# Substitutions in a nanobody against a Bacillaceae post-transcriptional regulator

The starting design is a 117-residue nanobody (VHH) aimed at a post-transcriptional regulator from Bacillaceae, whose sequence here may be a single domain of the protein. How the nanobody sits is uncertain, as it cannot be placed reliably on the target. Every structure and effect on binding below is a computed estimate, presumably reasonable but not measured.

Target sequence: MDREQLMPALQSKVDELKLLGYEQATIEDVWNCLMMKKWKKNKEEKRLFELVNDVLSLRASDYMAYIVTKEQKHDRWFTEEGFSELEQLF

Starting nanobody: QLQLVESGGGLVQAGGSMRLSCAASGFISDYPVGWHRQAPGKQRELVAKIYPVRTSYDDSVKGRFTISRDNTKNTVYLQMNSLKVEDTAVYYCAAIFPGPDGDILYWGQGTQVTVSS

Structure prediction before any mutation:
């Protein structure tokens, strides 16, 4: 699994984000951010060194944009309107 | 693209128990996940779903089935107790997760559950 091979790079990125002040940074959020920002359509075509570079070059601004969007969606899921929208997808 | 893989299905005697697992290529602990089933000749139906803070069940399985998640393993489970022959179906894991153009529903390939009398 690519995840296991990328773990050292992922941990390094998390450590970097924490040093930049993002104390709540996690492997999971970095991974999902990459899936959304860099790995939408072409991850399977990339070699390991390219995936490592994608991890290490992830900008803090892109990471934070992902977190804000995720938190906004999660907050909306607690509202009745948000639950209704979610139910329609299932 | 998110990949979902179900496991744990098989043959079980009526009255028995079985646990299904759903593993994901992305981290799904913060996202809604559901189990669906499709019996031969019937439409696929939602059986159970788990949101970050609540769960919900179809009336036909309430009290017998439990959906849960283990975030340390990035896995969602369906515990099925007191199984009946009518629970026989292919069970599918589904998750709402970010896609190219917003959140969409992703599906696994399914796992067969057969309940014998």
């Amino acid at each position: 699994m690519d995840r296991e091979q990328l773990m050292p790079a992922l941990q390094s990125k998390v450590d970097e984000l924490k040093l930049l002040g993002y104390e709540q940074a996690t492997i999971e959020d970095v991974w999902n951010c990459l899936m959304m920002k860099k790995w939408k359509k072409n991850k399977e075509e990339k070699r390991l060194f390219e995936l490592v570079n994608d991890v290490l070059s992830l900008r803090a601004s892109d990471y934070m944009a992902y977190i804000v969007t995720k938190e906004q969606k999660h907050d909306r899921w607690f509202t009745e309107e948000g639950f209704s929208e979610l139910e329609q997808l299932f | 693209q998110l990949q979902l893989v179900e496991s744990g299905g098989g043959l079980v005697q009526a009255g028995g128990s079985m646990r299904l697992s759903c593993a994901a290529s992305g981290f799904i602990s913060d996202y809604p996940v559901g189990w669906h089933r499709q019996a031969p000749g019937k439409q696929r139906e939602l059986v159970a779903k788990i949101y970050p803070v609540r769960t919900s069940y179809d009336d036909s399985v309430k009290g017998r089935f439990t959906i849960s998640r283990d975030n340390t393993k990035n896995t969602v489970y369906l515990q099925m107790n007191s199984l009946k022959v009518e629970d026989t179906a292919v069970y599918y894991c589904a998750a709402i997760f970010p896609g190219p153009d917003g959140d969409i529903l992703y599906w696994g390939q399914g796992t067969q559950v057969t309940v014998s009398s």

Residues are numbered sequentially along each chain, without an antibody numbering scheme. Each mutant is built from and compared with the best design so far, called the parent.

Mutant 1. Val33Phe/Ile96Ala enlarges a side chain in the binder's CDR1 loop and trims one in CDR3. Neither original residue has a known partner on the target. The change lowers the binder's predicted affinity, and the parent stays. The mutant cannot be placed either, so contacts offer no explanation.

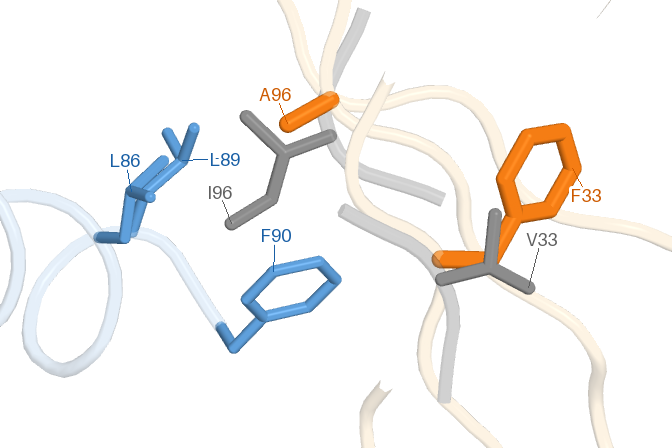
Ile96Ala and Val33Phe are shown with old side chains in gray, new ones in orange, and target Leu86, Leu89 and Phe90 in blue. Throughout, dashed lines are the polar contacts of just the one model drawn; only those that persist from model to model count as bonds in the text.

Mutant 2. Asp30Leu/Arg54Tyr removes a negative charge from CDR1 and a positive one from CDR2, both with undefined contacts in the parent. The computed verdict is detrimental, and the pair is dropped. Trading these charges for more hydrophobic surface leaves the binder's position unresolved.

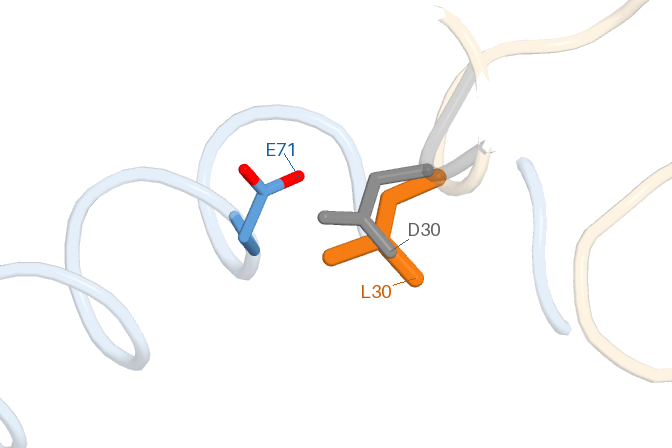
Asp30Leu is shown with target Glu71, with the old binder laid onto the new pose.

Mutant 3. Ile96Ser/Pro98Ile makes one CDR3 position small and polar and frees another from proline's backbone constraint, again with no contacts to go on. Relative to the parent, predicted affinity decreases. No dependable arrangement emerges to show why, and neither substitution is kept.

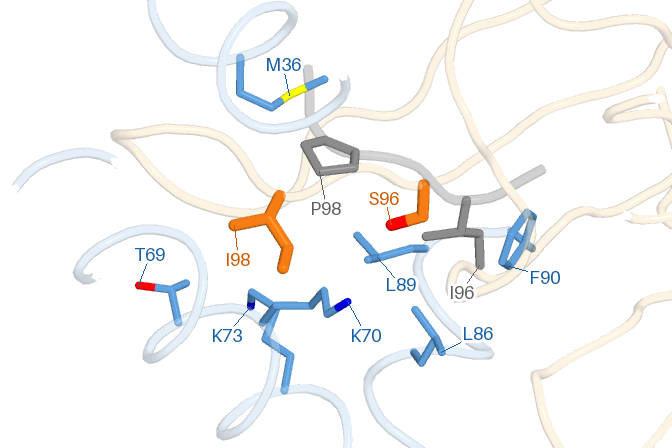
Ile96Ser and Pro98Ile are shown with target Met36, Lys73, Leu89 and Phe90.

Mutant 4. Arg54Ile/Ala94Asp takes a positive charge from CDR2 and adds a negative one at the base of CDR3. What the old residues touch is unknown. Once the pair is introduced, the modelled interaction weakens, so the starting design remains the parent. Burying an aspartate could be costly, but without a trustworthy complex that is conjecture.

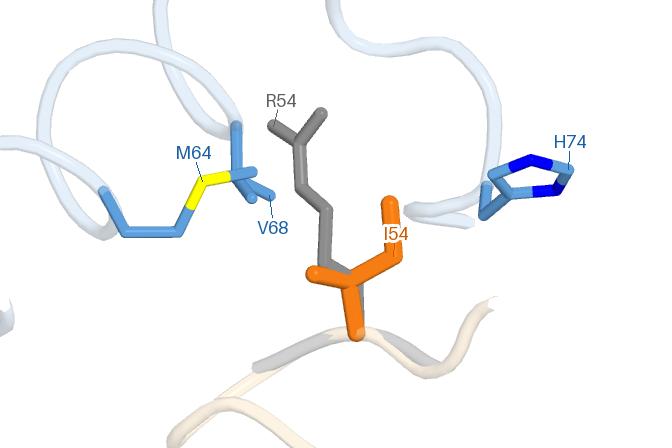
Arg54Ile is shown with target Met64, Val68 and His74, with the old binder laid onto the new pose.

Mutant 5. Phe27His/Tyr31Ile/Leu105Ile alters two CDR1 aromatics and a CDR3 leucine, none with established contacts. All told, this mutant is predicted to bind more strongly, and it becomes the parent. The binder now settles into a defined position. Its His27 rests against target Glu28, its Ile105 grazes target Leu89 and Phe90, and its Ile31 has no consistent partner. Ile31 might act through the shape of CDR1, but the three contributions cannot be separated.

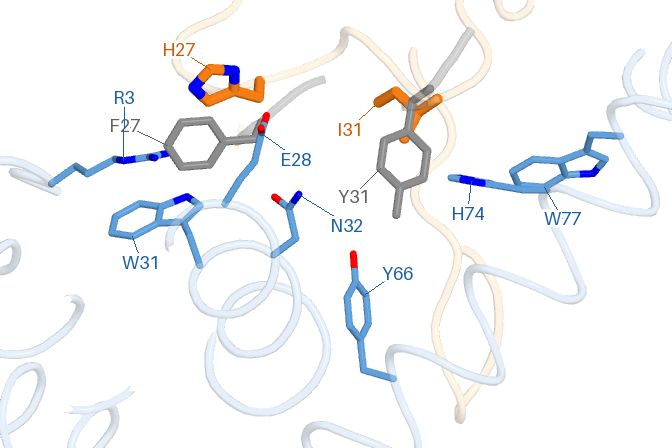
Phe27His and Tyr31Ile are shown with target Glu28, Trp31, His74 and Trp77.

Mutant 6. Tyr51Phe/Pro98Asp changes a CDR2 tyrosine nestled among target His74, Trp77, Phe78 and Phe83, and a CDR3 proline lying against target Lys73 and Trp77. The change reduces the binder's expected affinity and is discarded. The binder's position becomes uncertain again. The tyrosine hydroxyl may matter, or aspartate may sit poorly beside the tryptophan ring despite the nearby lysine.

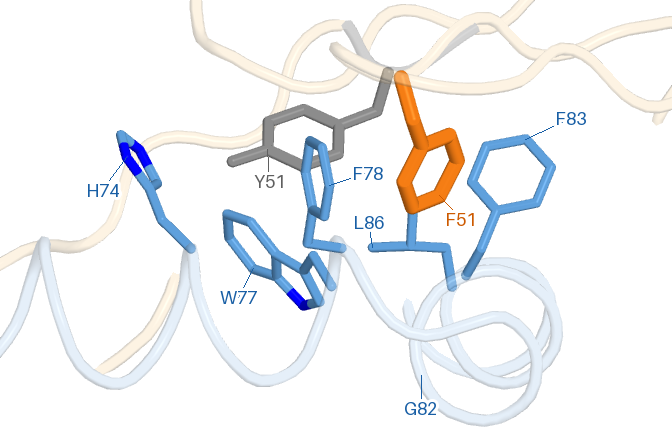
Tyr51Phe is shown with target His74, Trp77, Phe78 and Phe83, with the mutant laid onto the parent's pose.

Mutant 7. His27Phe/Pro52Arg restores phenylalanine where histidine meets target Glu28, and replaces a CDR2 proline that touches target Phe78. The prediction is favorable, making this the new parent. Binder Phe27 spreads across target Arg3, Ile27, Glu28 and Trp31, while Arg52 leans on target His74, which binder Asp30 releases. Hydrogen bonds appear from binder Gln1 to target Trp39 (backbone to backbone), Gln3 to target Glu44, and Ser29 to target Glu28. The larger, less polar ring plausibly fills its patch better, although Arg52 may share the credit.

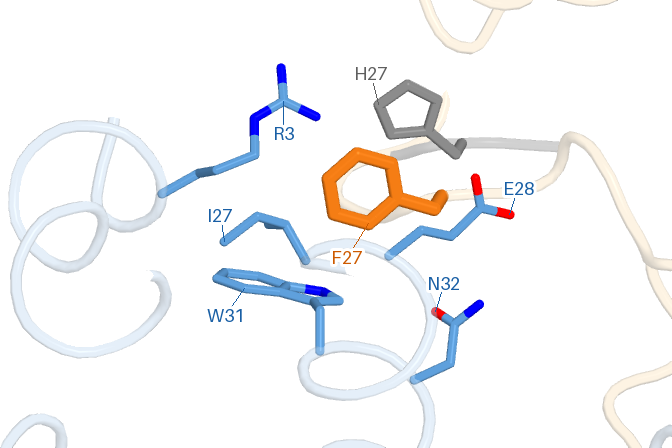
His27Phe is shown with target Arg3, Ile27, Glu28 and Trp31.

Mutant 8. Pro32Leu/Pro98Ala replaces two binder prolines that touch target Trp77, with Pro32 also meeting target Leu86 and Pro98 target Lys73. Computed affinity falls below that of the parent, which is retained. Leu32 keeps Leu86 but exchanges Trp77 for target Phe90, while Ala98 keeps the proline's partners. Binder Asp30 returns to target His74 and approaches the similarly charged target Glu28. Lost loop rigidity or reduced packing on the tryptophan could account for the decline.

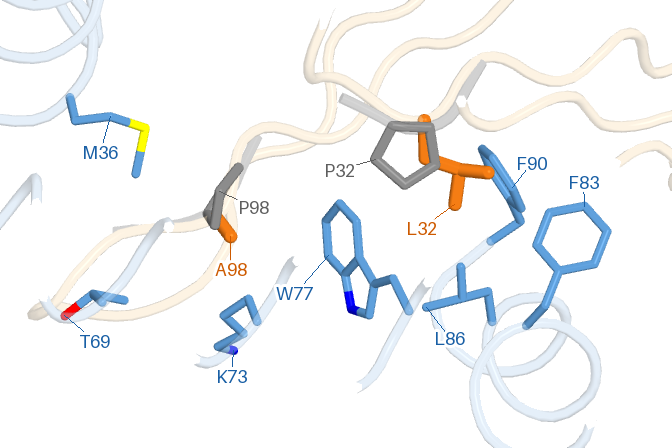
Pro98Ala and Pro32Leu are shown with target Lys73, Trp77, Leu86 and Phe90.

Mutant 9. Pro32Met/Ile104Leu changes the same CDR1 proline, against target Trp77 and Leu86, and a CDR3 isoleucine against target Met36 and Lys40. With both in place, the predicted interaction weakens, and the parent stands. The contacts do not explain this. Both positions keep their partners, Met32 adds target Phe83 and Phe90, and binder Arg54 gains a salt bridge to target Glu80. Binder Lys49 trades packing on Leu86 for a hydrogen bond to the Phe83 backbone. Proline's hold on the loop may be worth more than methionine's reach.

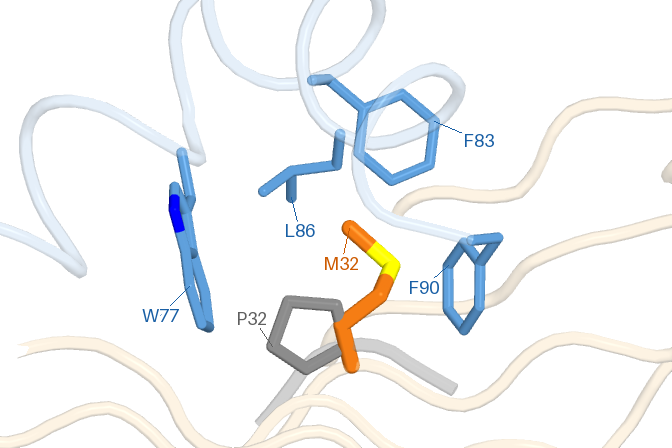
Pro32Met is shown with target Trp77, Phe83, Leu86 and Phe90.

Mutant 10. Tyr51Arg/Ile104Leu repeats the swap beside target Met36 and Lys40 and replaces the tyrosine, which in this parent hydrogen bonds to target His74 and lies against it, Trp77 and Phe83. Overall, the mutant is expected to bind far more weakly and is set aside. It has no reliable docking position. A flexible, charged arginine is probably a poor substitute for a ring in this aromatic cluster, though Leu104 may contribute.

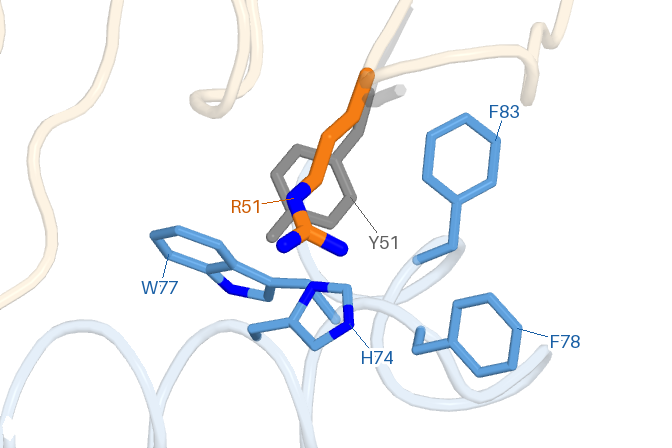
Tyr51Arg is shown with target His74, Trp77, Phe78 and Phe83, with the mutant laid onto the parent's pose.

Mutant 11. Pro32Ile/Tyr51Ser changes the proline on target Trp77 and Leu86 together with the tyrosine on target His74, Trp77 and Phe83. The pair sharply decreases the binder's predicted affinity and is not carried forward. The complex is too uncertain for new contacts to be assigned. Serine has a hydroxyl but lacks tyrosine's reach and flat surface, and isoleucine may disturb CDR1 at the same time.

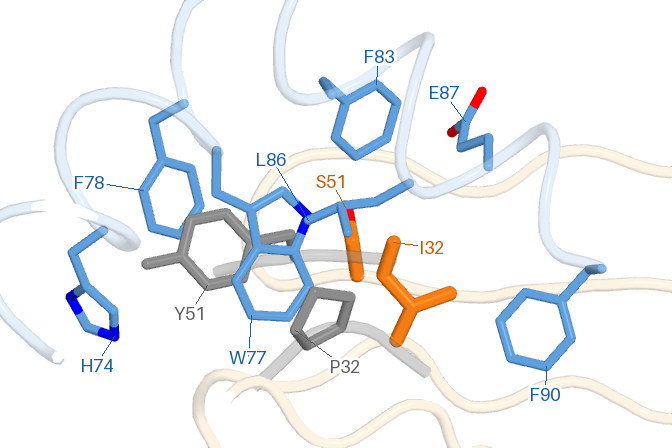
Pro32Ile and Tyr51Ser are shown with target His74, Trp77, Phe83 and Leu86.

Mutant 12. Arg52Lys/Phe97Leu keeps the positive charge beside target His74 and shrinks a CDR3 residue that rests on target Asn32 and Met36. The computed verdict is beneficial, and this mutant takes over as parent. Both positions hold their partners, with Lys52 adding target Phe78 and Leu97 adding target Met35. The gain comes even though binder Gln3 loses its bond to target Glu44 and binder Asp30 nears the negative charge of target Glu28. One or both of the slimmer side chains may fit more closely against the target's helices.

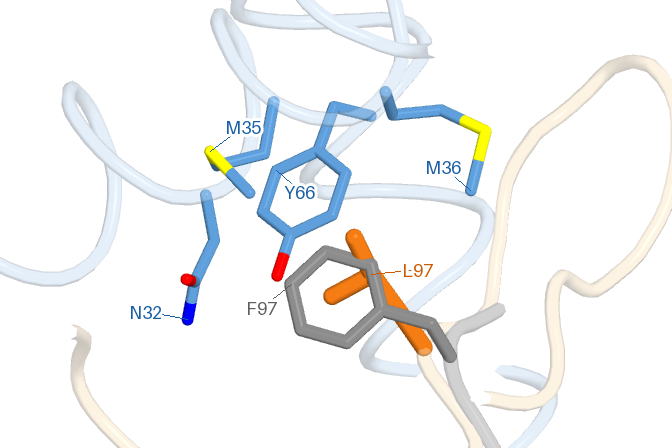
Phe97Leu is shown with target Asn32, Met35, Met36 and Tyr66.

Mutant 13. Ile28Tyr/Ala95Pro/Leu97Ile alters two residues that only brush target Glu28 and Phe90, respectively, plus the leucine on target Asn32, Met35 and Met36. Against the parent, predicted affinity drops steeply, and all three are dropped. The binder can no longer be placed with confidence. Proline may distort the base of CDR3, tyrosine may crowd CDR1, or isoleucine's branch near the backbone may spoil the fit against the methionines.

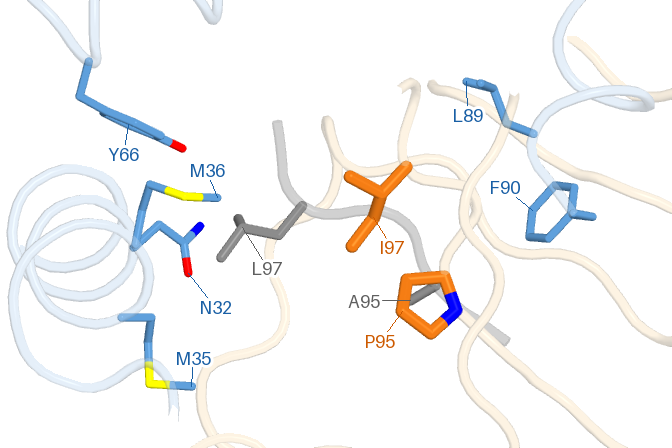
Leu97Ile and Ala95Pro are shown with target Asn32, Met35, Met36 and Phe90, with the mutant laid onto the parent's pose.

Mutant 14. Pro98Tyr/Ile105Leu replaces the proline on target Lys73 and Trp77 and restores leucine where isoleucine skims target Leu89. Once these are introduced, the modelled interaction strengthens greatly, giving a new parent. Tyr98 keeps the proline's partners and extends to target Tyr66 and Lys70, while Leu105 settles against target Phe90. Binder Lys52 now hydrogen bonds to target His74, Tyr51 shifts its bond to that histidine's backbone, and Lys49 bonds to the backbone of target Phe83. A tyrosine ring likely suits this helical face of aromatics and long lysine side chains, though Leu105 may also help.

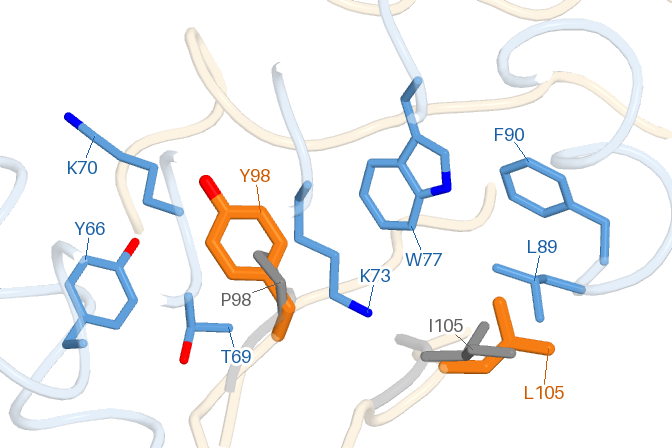
Pro98Tyr and Ile105Leu are shown with target Tyr66, Lys70, Lys73, Trp77 and Phe90.

Mutant 15. Pro100Leu/Asp103Arg changes a CDR3 proline lying on target Ala65 and Tyr66 and an aspartate that forms a salt bridge with target Lys73. All told, the mutant is predicted to bind much more weakly, and the parent is kept. Leu100 meets target Thr69 instead, while Arg103 lies against target Leu89 and hydrogen bonds to its backbone. CDR2 contacts shift too, with binder Lys52 losing its bond to target His74 and Val53 leaving target Phe78. Reversing the charge that paired with Lys73 is a likely cost, perhaps compounded by a looser loop.

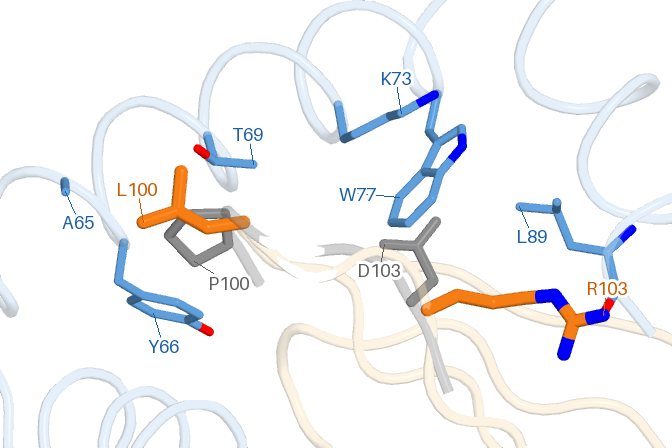
Pro100Leu and Asp103Arg are shown with target Ala65, Tyr66, Thr69, Lys73 and Leu89.

Mutant 16. Tyr51Leu/Tyr98Gly/Leu105Ile changes the tyrosine among target His74, Trp77, Phe78 and Phe83, the tyrosine along target Tyr66, Lys70, Lys73 and Trp77, and the leucine on target Phe90. The change greatly reduces the binder's computed affinity and is rejected. Leu51 retains only Trp77, Gly98 makes glancing contacts, and Ile105 just reaches target Leu89. New backbone hydrogen bonds from binder Asp30 to His74 and Gly99 to Lys73 apparently cannot replace the lost packing.

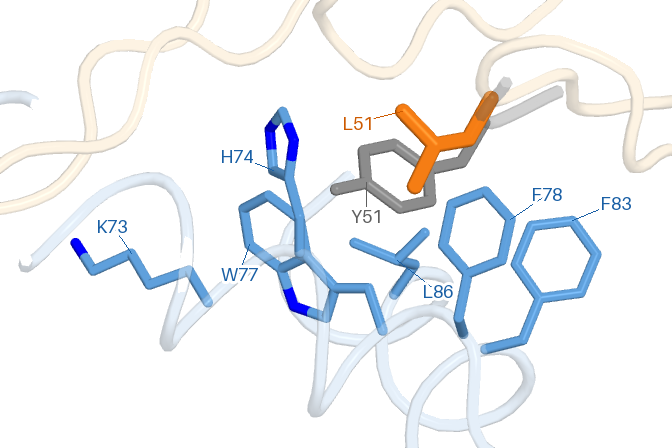
Tyr51Leu is shown with target His74, Trp77, Phe78 and Phe83.

The best design overall is mutant 14, which is predicted to bind far better than the start. It carries Tyr31Ile/Pro52Lys/Phe97Leu/Pro98Tyr, with binder positions 27 and 105 back at their starting residues, and its interface is modelled with confidence.

Final nanobody: QLQLVESGGGLVQAGGSMRLSCAASGFISDIPVGWHRQAPGKQRELVAKIYKVRTSYDDSVKGRFTISRDNTKNTVYLQMNSLKVEDTAVYYCAAILYGPDGDILYWGQGTQVTVSS

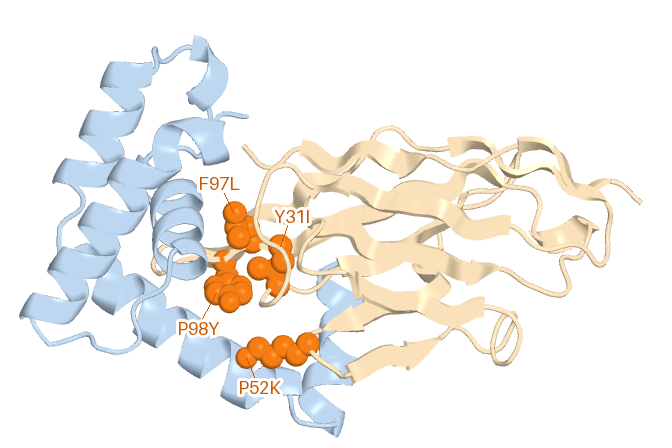
The final complex is shown with the target in pale blue, the binder in pale orange, and side chains that differ from the start as orange spheres.

What does this target want from a binder? The predictions favor aromatic and hydrophobic coverage of the largely helical stretch from target Tyr66 to Phe90. Binder Tyr51 and Tyr98 are central, the first in the cluster of target His74, Trp77, Phe78 and Phe83, the second along target Tyr66, Lys70, Lys73 and Trp77. Binder Pro32 covers target Trp77 and Leu86, while binder His36, Ala94, Ile96 and Leu105 gather around target Phe90. Nearer the target's N terminus, the favored binder residues are phenylalanine at 27 against target Ile27 and Trp31, leucine at 97 against target Met35 and Met36, and isoleucine at 104 against target Met36 and Lys40.

Polar contacts complete the favored interface, notably binder Asp103 with target Lys73 and binder Lys52 with target His74. Binder Ile31 is also retained, though any role it has seems indirect.

The predictions disfavor mutants that replace binder Tyr51, even with phenylalanine, put larger aliphatic residues in place of Pro32, strip the ring from position 98, or reverse the charge at 103 while removing Pro100. Aspartate at 94 and proline at 95 also appear only in losing mutants. Because every substitution comes with others, these are patterns across combinations, and the most often repeated is to keep Tyr51 and Pro32 against the target's aromatic patch.